Redesigning a Minibinder Against a DUF4468 Domain-Containing Protein

Target, a DUF4468 domain-containing protein from unclassified Emticicia: MKKVLYLLLLSVFSSLTISAQDSSIPETSLFKVENDAVIWQKIYDLNVSAKEYLTFIKLKNCLEGIDTVQTTIIGKLKGFKPNTYGAARMSSPIYLFTAMIFADARIEIKENKYRVTLSNIKATDGLGIVDFETLYFKMLSKKTARPSFFKIDEPILNKNFDSFFEYKKITSDF
Starting binder, 68 residues: QSIIQQLIEIAKQALQSNRRDKYYYYYYLQRYYYYLYRYFEYQGASEEEEEELEELGDLLDELKIQLQ

Folding the sequences together gives this model.
Amino acid sequence: MKKVLYLLLLSVFSSLTISAQDSSIPETSLFKVENDAVIWQKIYDLNVSAKEYLTFIKLKNCLEGIDTVQTTIIGKLKGFKPNTYGAARMSSPIYLFTAMIFADARIEIKENKYRVTLSNIKATDGLGIVDFETLYFKMLSKKTARPSFFKIDEPILNKNFDSFFEYKKITSDF
Amino acid sequence: QSIIQQLIEIAKQALQSNRRDKYYYYYYLQRYYYYLYRYFEYQGASEEEEEELEELGDLLDELKIQLQ
């Protein structure tokens, strides 16, 4: 009797804690969920013209099929192998070492800022294609984010994406 | 005993292992996990299989964090 009641109480506590909070998503995370899809989104300050940014991104040569509609740049991020920034191979997600990453890119330019949105983010290798939803969400509900993604995957991914999209003035020493 | 349950037992053992063994367990287990995840996503999984994959995924997340 007492052991059964104790087990029932433990079960109730476990259920309450499980259902109450999957607020494990850090406020600082640049990965967001839109219509059950994972996107990466970052706002940058811009102190040059939209034309100068367009020149920069074209010279960066990281996008395919660039199309410009008003102040919006649309393209496909060329497949790249991530820079792992010294992460240990055997203790890191395997896709960071074995895969190429692809995404659709949208860059919206306004007066003194621009917003980069990456969508349809995929990792591909000889084993197939892994959608970022598979990396981001736990299996059961596909609405619960994995805490390890924000601790381990995101910092490396953010650095890679910044390396493509962060404006850098092109100057020569003279 | 299902293949997923066998992997769960291996993951539990790995959590108690030294760092070198943890390292190798994590490497191989994450590979199996992602294959199984995609397999069941396309083929459909029973409620039991989904719960087992969720447990395995949680254990692998813990291993991933410990190896940092």
């Amino acid at each position: 009797m007492k052991k059964v009641l104790y087990l029932l109480l433990l079960s109730v506590f476990s259920s309450l804690t499980i259902s109450a909070q999957d607020s494990s998503i850090p406020e600082t995370s640049l990965f967001k969920v839109e219509n059950d899809a994972v996107i990466w989104q970052k706002i940058y300050d811009l102190n040059v013209s939209a034309k100068e940014y367009l020149t920069f991104i074209k010279l960066k040569n990281c996008l395919e099929g660039i199309d410009t509609v008003q102040t919006t740049i649309i393209g496909k991020l060329k497949g790249f192998k991530p820079n792992t920034y010294g992460a240990a191979r055997m203790s890191s997600p395997i896709y960071l070492f074995t895969a190429m990453i692809f995404a659709d890119a949208r860059i919206e330019i306004k007066e003194n800022k621009y917003r980069v949105t990456l969508s349809n983010i995929k990792a591909t290798d000889g084993l197939g294609i892994v959608d970022f939803e598979t990396l981001y969400f736990k299996m059961l509900s596909k609405k619960t984010a994995r805490p390890s993604f924000f601790k381990i995957d995101e910092p490396i991914l953010n650095k890679n994406f910044d390396s493509f999209f962060e404006y850098k003035k092109i100057t020569s020493d003279f | 005993q299902s293949i997923i349950q066998q992997l769960i037992e291996i993951a539990k053992q790995a959590l108690q292992s030294n760092r070198r063994d943890k390292y190798y367990y994590y490497y191989y287990l994450q590979r199996y996990y992602y294959y199984l995840y995609r397999y069941f996503e396309y083929q459909g999984a029973s409620e039991e299989e989904e719960e087992e994959l969720e447990e395995l995924g949680d254990l692998l997340d813990e291993l991933k964090i410990q190896l940092q």

Every structure and every binding effect described here was computed; none was measured.

1. The Glu54 to Gln, Asp58 to Glu, Leu67 to Gln mutant was predicted to bind the target less avidly than the working design, here the starting binder. All three positions lie on the binder's helix 3. Glu54 had only grazed the target's Lys138 and Met139, Asp58 had formed a salt bridge with Lys138, and Leu67 had rested against the target's Ser91. The mutant's own interface was modelled too uncertainly to read. The loss of negative charge at position 54, close to a lysine, may have contributed, but the three replacements were not separated. None was kept.

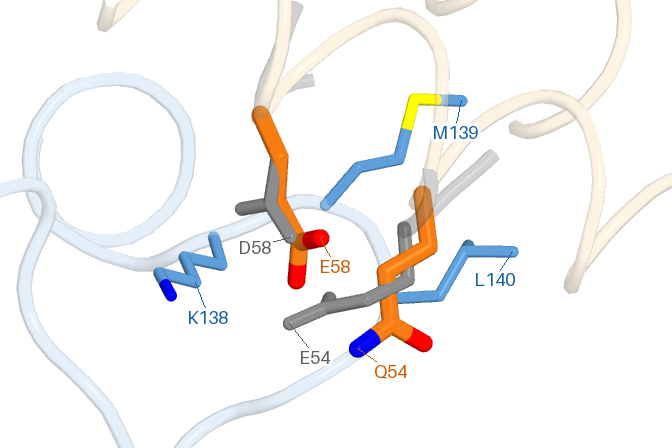
Close-up of Glu54 to Gln and Asp58 to Glu in the binder, with the old side chains gray, the new ones orange, and the target's Lys138, Met139 and Leu140 blue. In every panel, a dashed line is a polar contact in that particular model; the text goes by what most predictions agree on, which may be fewer bonds.

2. The Leu53 to Phe, Leu67 to Ile mutant was compared with the working design, and its predicted binding was judged worse. On helix 3, Leu53 had no steady contact with the target, whereas Leu67 lay against the target's Ser91. Both replacements kept a nonpolar side chain and changed only its size or shape. The new contacts could not be modelled with confidence, so the cause remained open, and the starting binder was retained.

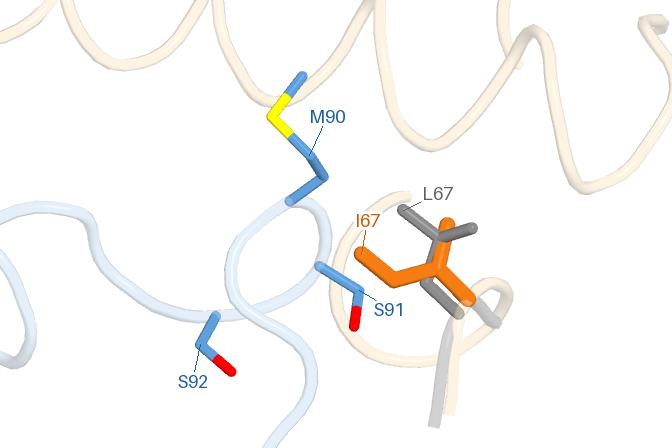
Close-up of Leu67 to Ile in the binder, laid onto the earlier design's pose, near the target's Met90, Ser91 and Ser92.

3. Gln68 to Arg in the binder was expected to lower affinity for the target. This residue ends the chain, in a loop just past helix 3, where the neutral glutamine had lain against the target's Ile152. No reliable arrangement was obtained for the arginine. A charged side chain is probably a poorer partner for a nonpolar isoleucine, which would fit the result. Gln68 stayed in place.

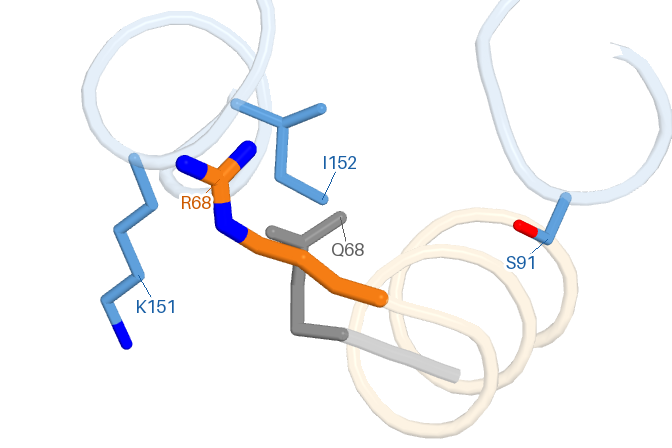
Close-up of Gln68 to Arg in the binder, with the target's Ser91, Lys151 and Ile152.

4. The Glu54 to Asp mutant was predicted to bind the target more avidly than the working design. The replacement shortened an acidic side chain on helix 3 without changing its charge. Glu54 had made only slight contact with the target's Lys138 and Met139. Asp54 lay firmly against Lys138, Met139 and Leu140, hydrogen-bonded to the backbone of Met139 and Leu140, and formed a salt bridge with Arg146. Nearby, the binder's Asp58 also gained a salt bridge with Arg146. The shorter acid presumably suited this site better. Asp54 was carried forward.

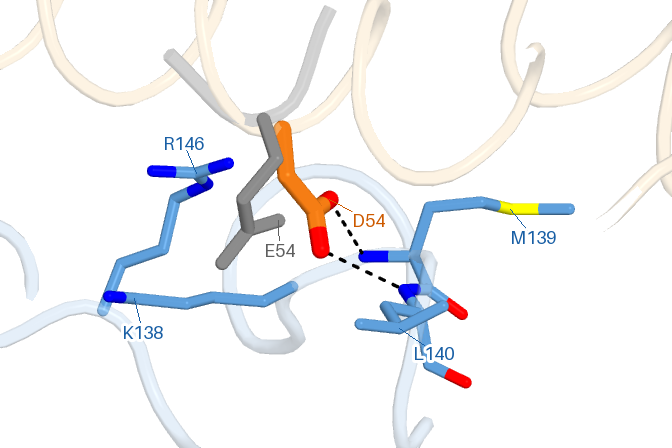
Close-up of Glu54 to Asp in the binder, with the target's Lys138, Met139, Leu140 and Arg146.

5. Introducing Tyr37 to Leu and Asp61 to Gln into the binder was predicted to decrease its affinity for the target greatly. On helix 2, Tyr37 had covered the target's Thr134 and Met139. On helix 3, Asp61 had paired its charge with Arg146 and hydrogen-bonded to Ser148. The mutant's contacts could not be resolved. Glutamine is uncharged and cannot form a salt bridge with Arg146, a likely part of the loss, though leucine's share was not isolated. Both replacements were dropped.

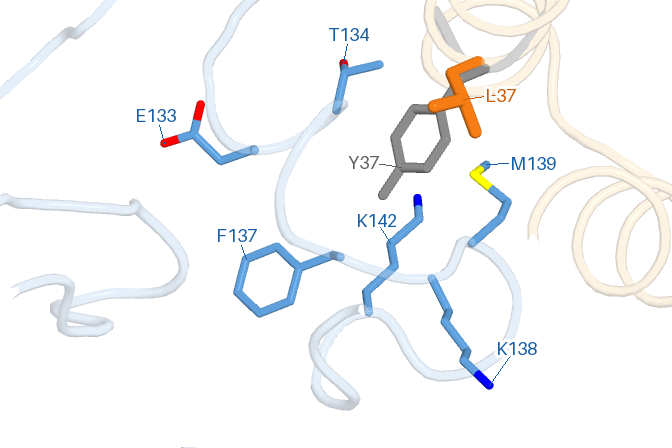
Close-up of Tyr37 to Leu in the binder, laid onto the earlier design's pose, with the target's Glu133, Thr134, Phe137, Lys138, Met139 and Lys142.

6. The Tyr37 to Glu, Glu51 to Ala mutant was predicted to bind the target less avidly than the working design. Tyr37 was again the residue against the target's Thr134 and Met139, while Glu51, on helix 3, only skimmed Leu140. The new interface was too uncertain to interpret. Glutamate lacks the aromatic ring that tyrosine had laid against Met139, which may explain the loss, although the alanine was not tested alone. The working design, with Asp54, was unchanged.

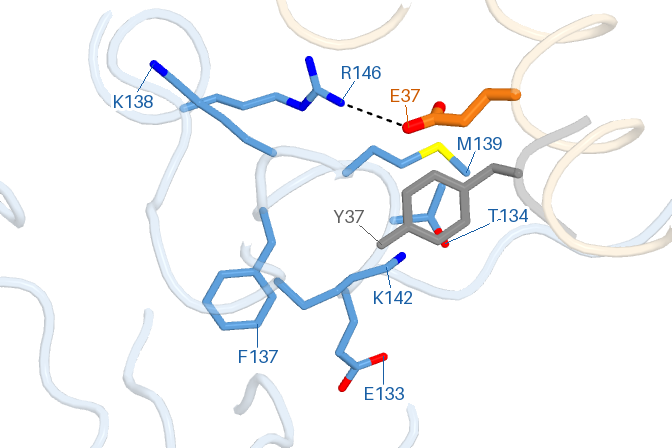
Close-up of Tyr37 to Glu in the binder, with the target's Glu133, Thr134, Phe137, Lys138, Met139, Lys142 and Arg146.

7. The Gln30 to Arg, Asp54 to Ser, Gly57 to Ser mutant was compared with the working design, and its predicted binding was judged far worse. Gln30, on helix 2, had rested on the target's Ile94. On helix 3, Asp54 had held Lys138 to Leu140 and paired with Arg146, and the backbone of Gly57 had hydrogen-bonded to Arg146. No dependable contacts could be assigned afterwards. Serine carries no charge to pair with Arg146, so its introduction at position 54 was probably costly; the other two contributions were unknown. All three were discarded.

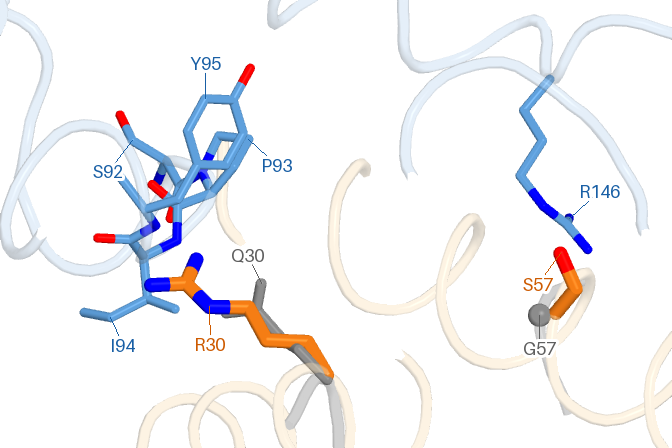
Close-up of Gln30 to Arg and Gly57 to Ser in the binder, laid onto the earlier design's pose, with the target's Ser92, Pro93, Ile94, Tyr95 and Arg146.

8. Tyr23 to Trp in the binder was expected to leave affinity for the target essentially intact. Tyr23, on helix 2, had touched the target's Met90 and Ile94; Trp23 kept the contact with Met90 but lost that with Ile94. Both side chains are large and aromatic, which may be why so little changed. With no gain predicted, Tyr23 was retained.

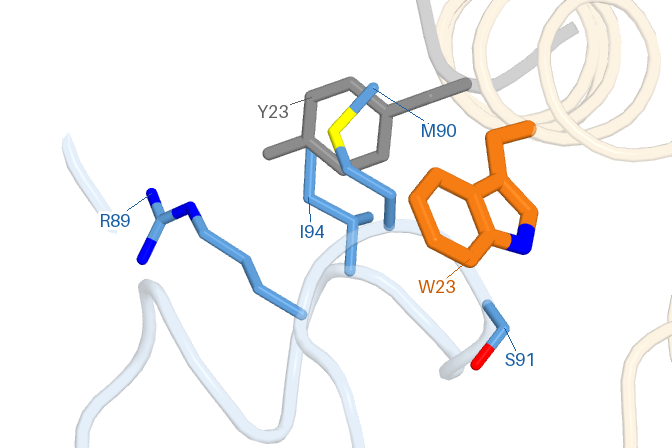
Close-up of Tyr23 to Trp in the binder, with the target's Arg89, Met90, Ser91 and Ile94.

9. The Glu47 to Gln, Glu50 to Leu mutant was predicted to bind the target about as well as the working design. Both positions are on helix 3. Gln47 grazed the target's Leu140 just as Glu47 had, and Leu50 covered Met139 and Leu140 as Glu50 had. Elsewhere, Asp54 lost its contact with Lys138 and its salt bridge with Arg146. A better nonpolar match at position 50 may have offset that loss, but this was not isolated. Neither replacement was adopted.

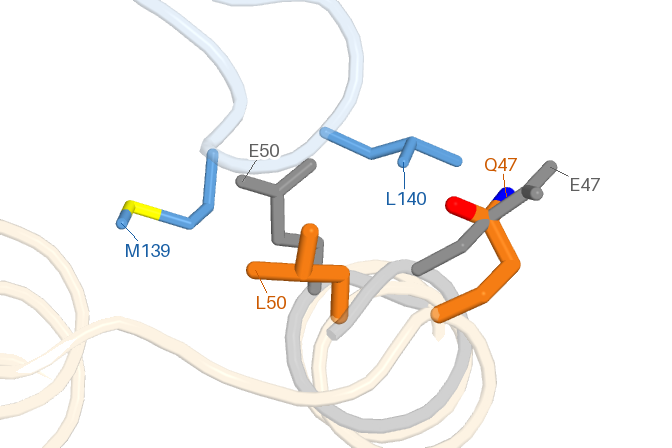
Close-up of Glu50 to Leu and Glu47 to Gln in the binder, with the target's Met139 and Leu140.

10. Introducing Tyr34 to Ile and Glu50 to Lys into the binder was predicted to increase its affinity for the target. Tyr34, on helix 2, had touched the target's Val130, Thr134 and Leu135; Ile34 kept Leu135 and met Tyr95 instead of the other two. Lys50 preserved the contacts with Met139 and Leu140. The binder's Phe40 gained Met139, and Asp61 gained a hydrogen bond to the backbone of Ser148 but lost its salt bridge with Arg146. Gln30 also lost Ile94, and Gly57 its backbone hydrogen bond to Arg146. These mixed changes did not clearly explain the gain. Both replacements were carried forward.

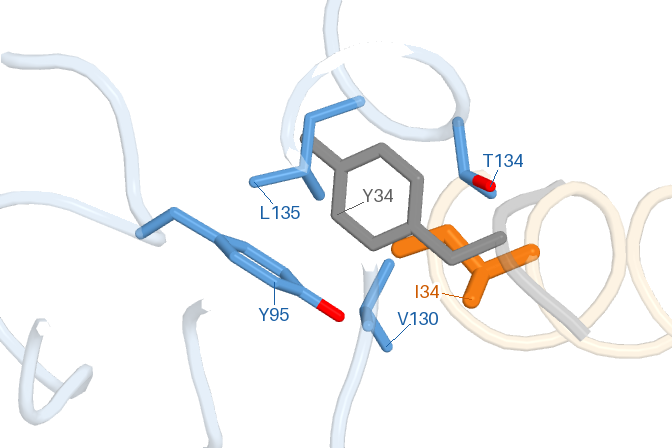
Close-up of Tyr34 to Ile in the binder, with the target's Tyr95, Val130, Thr134 and Leu135.

11. The Asp58 to Tyr mutant was predicted to bind the target less avidly than the working design. Asp58, on helix 3, had formed salt bridges with the target's Lys138 and Arg146. Tyr58 did little more than brush Arg146, and a new contact between Asp54 and Leu140 did not make up the difference. The loss of the polar link to Arg146 was the likely reason. Asp58 was kept.

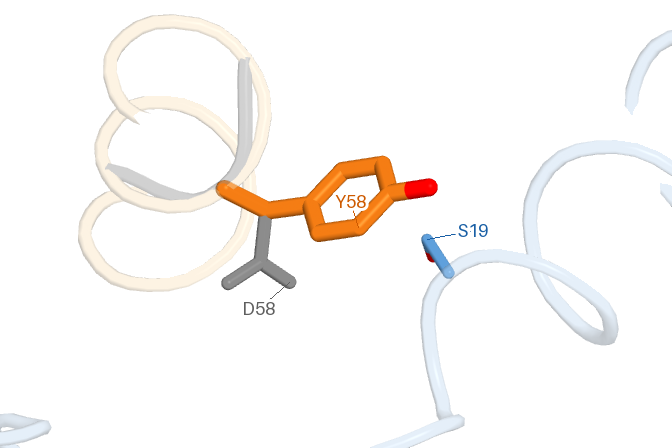
Close-up of Asp58 to Tyr, with the old binder laid onto the new pose and the target's Ser19 drawn.

12. The Ile3 to Glu, Arg38 to Gln, Glu41 to Asp mutant was compared with the working design, and its predicted binding was judged better. Position 3, on helix 1, had no steady target contact before or after. On helix 2, Arg38 had lain against the target's Val130, whereas Gln38 hydrogen-bonded to the backbone of Ile129. Asp41 preserved the salt bridge that Glu41 had made with Lys142. Tyr37 gained Lys138 and a hydrogen bond to the backbone of Phe137, and Ile34 gained Thr134. The added polar contacts may have helped, but no replacement could be credited alone. All three were carried forward.

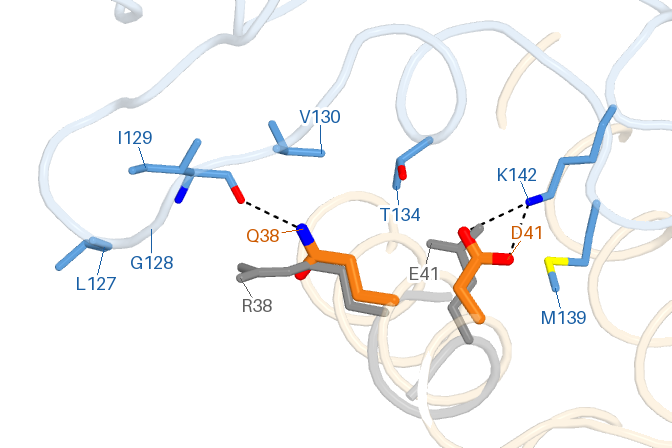
Close-up of Arg38 to Gln and Glu41 to Asp in the binder, with the target's Leu127, Gly128, Ile129, Val130, Thr134, Met139 and Lys142.

13. Phe40 to Ala and Asp61 to Glu in the binder were expected to leave affinity for the target about the same. Phe40, on helix 2, had covered the target's Met139, which Ala40 scarcely reached. Glu61 kept every contact of Asp61 with Arg146 and Ser148, as might be expected of a side chain with the same charge. Gln38 gained hydrogen bonds to Thr134 and the backbone of Asp131, and Tyr23 gained Arg89, while Ile34 lost Tyr95 and Leu135. The working design was not altered.

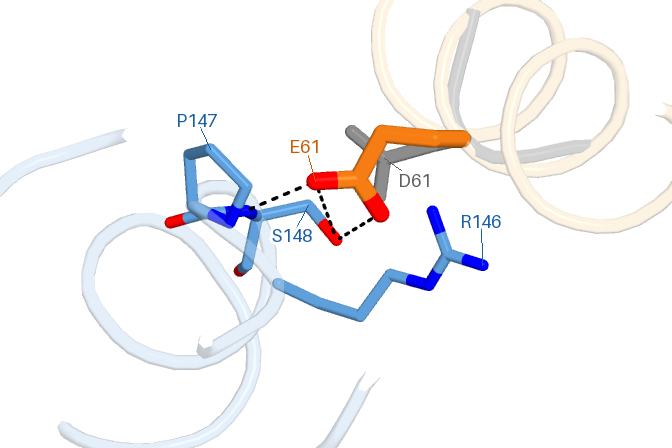
Close-up of Asp61 to Glu, with the old binder laid onto the new pose and the target's Arg146, Pro147 and Ser148 drawn.

14. The Lys64 to Glu mutant was predicted to bind the target far less avidly than the working design. Lys64, on helix 3, had touched the target's Pro93, Ser148 and Ile152, hydrogen-bonded to Ser148, and formed a salt bridge with Asp153. Glu64 kept all of these except the last, where two negative charges now sat close together. That repulsion was the most probable cause of the loss. Lys64 was retained.

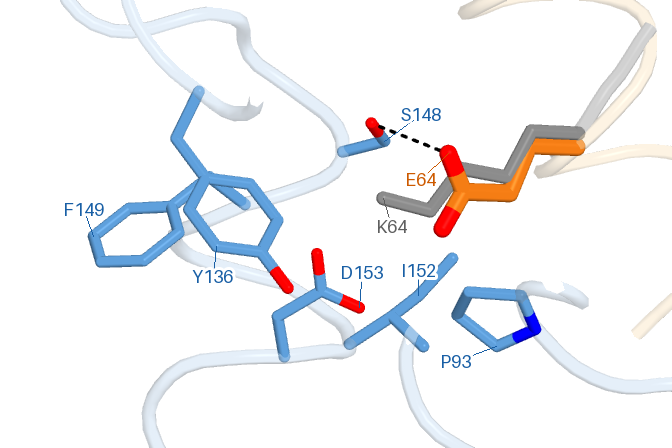
Close-up of Lys64 to Glu in the binder, with the target's Pro93, Tyr136, Ser148, Phe149, Ile152 and Asp153.

15. Introducing Asp61 to Lys into the binder was predicted to decrease its affinity for the target greatly. Asp61 had lain against the target's Arg146 and Ser148, hydrogen-bonding to both the side chain and the backbone of the serine. The lysine's position could not be modelled reliably. It would have brought a positive charge towards Arg146, and repulsion between them probably weakened the interface. Asp61 remained.

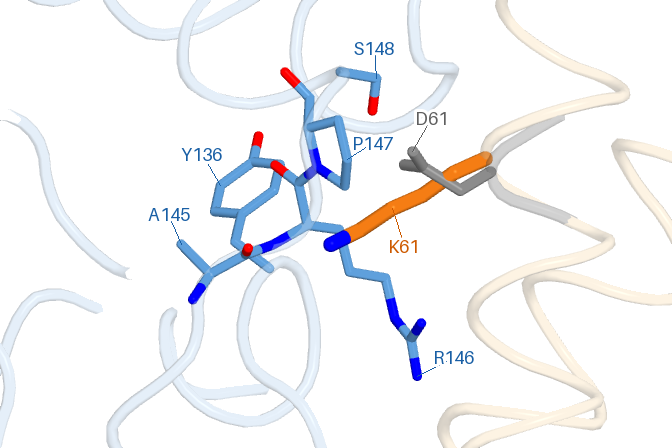
Close-up of Asp61 to Lys in the binder, laid onto the earlier design's pose, with the target's Tyr136, Ala145, Arg146, Pro147 and Ser148.

16. The Arg19 to Tyr, Tyr23 to Gln, Asp58 to Asn mutant was predicted to bind the target far more avidly than the working design. On helix 2, Arg19 had barely met the target's Ser91; Tyr19 hydrogen-bonded to it. Gln23 did the same and kept Met90, though it lost Ile94. On helix 3, Asn58 exchanged salt bridges with Lys138 and Arg146 for a hydrogen bond to Arg146. Tyr26 gained Ser91 and Ser92, and Tyr27 gained Met90; Arg31 lost a salt bridge with Asp125, and Ile34 lost Tyr95 and Thr134. The new polar contacts with Ser91 plausibly helped, but the replacements were not separated. All three were carried forward.

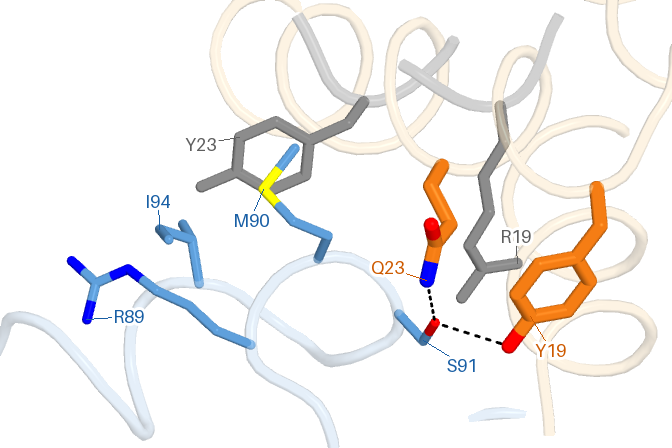
Close-up of Tyr23 to Gln and Arg19 to Tyr in the binder, with the target's Arg89, Met90, Ser91 and Ile94.

17. The Tyr19 to Arg, Tyr33 to Asn, Asn58 to Glu mutant was compared with the working design, and its predicted binding was judged far worse. Arg19 only skimmed the target's Ser91, losing the tyrosine's hydrogen bond. Tyr33, on helix 2, had covered and hydrogen-bonded to Arg146; Asn33 had no steady contact. Glu58 met Lys138 but lost the hydrogen bond to Arg146. Gln23 also lost its hydrogen bond to Ser91, and Tyr37 lost contacts with Phe137 and Lys142. The loss of several polar contacts at once probably mattered, without showing which counted most. The replacements were rejected.

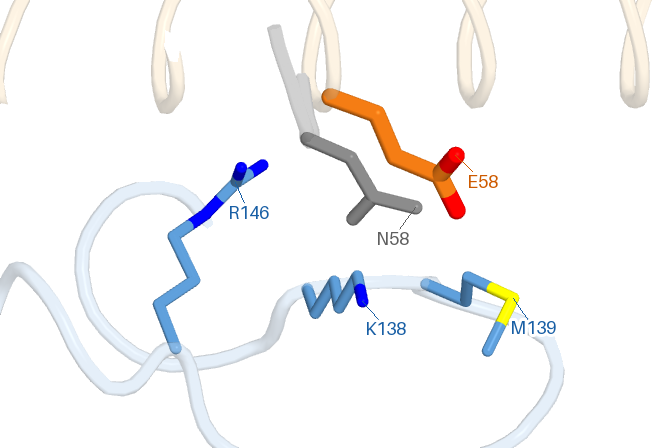
Close-up of Asn58 to Glu in the binder, with the target's Lys138, Met139 and Arg146.

The best design overall was therefore the mutant from the sixteenth trial, predicted to bind far better than the starting binder.

Final binder: QSEIQQLIEIAKQALQSNYRDKQYYYYYLQRYYIYLYQYFDYQGASEEEKEELDELGNLLDELKIQLQ

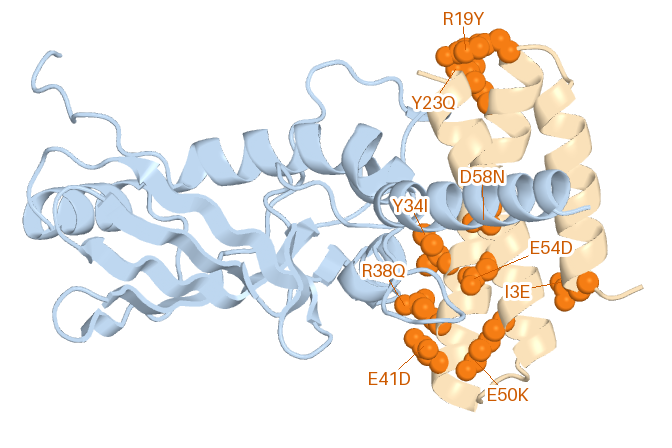
The whole final complex, with the target pale blue, the binder pale orange, and the side chains that differ from the starting binder shown as orange spheres.

The predictions favored a binder that met this target with one face of helix 2 and one of helix 3. Acidic side chains suited the basic patch around the target's Lys138, Lys142 and Arg146. Aspartate was preferred to glutamate at position 54, and either acid seemed acceptable at 61, where lysine was strongly disfavored. Position 41 kept an acid throughout. At 58, asparagine belonged to the best design and aspartate also served, whereas tyrosine alone was harmful. Position 64 called for a positive charge opposite the target's Asp153, and glutamate there should be avoided.

On helix 2, Tyr37 and Tyr33 appeared worth keeping, although their replacements were tried only alongside others. Tyr19 and Gln23, both hydrogen-bonded to the target's Ser91, belonged to the strongest predicted combination, but their separate worth was not established. Position 23 also tolerated tyrosine or tryptophan. Near the target's Met139 and Leu140, position 50 accepted several kinds of side chain. At the end of the chain, Gln68 was favored over arginine, and Leu67 was best left alone, with the doubt that its replacements never came singly.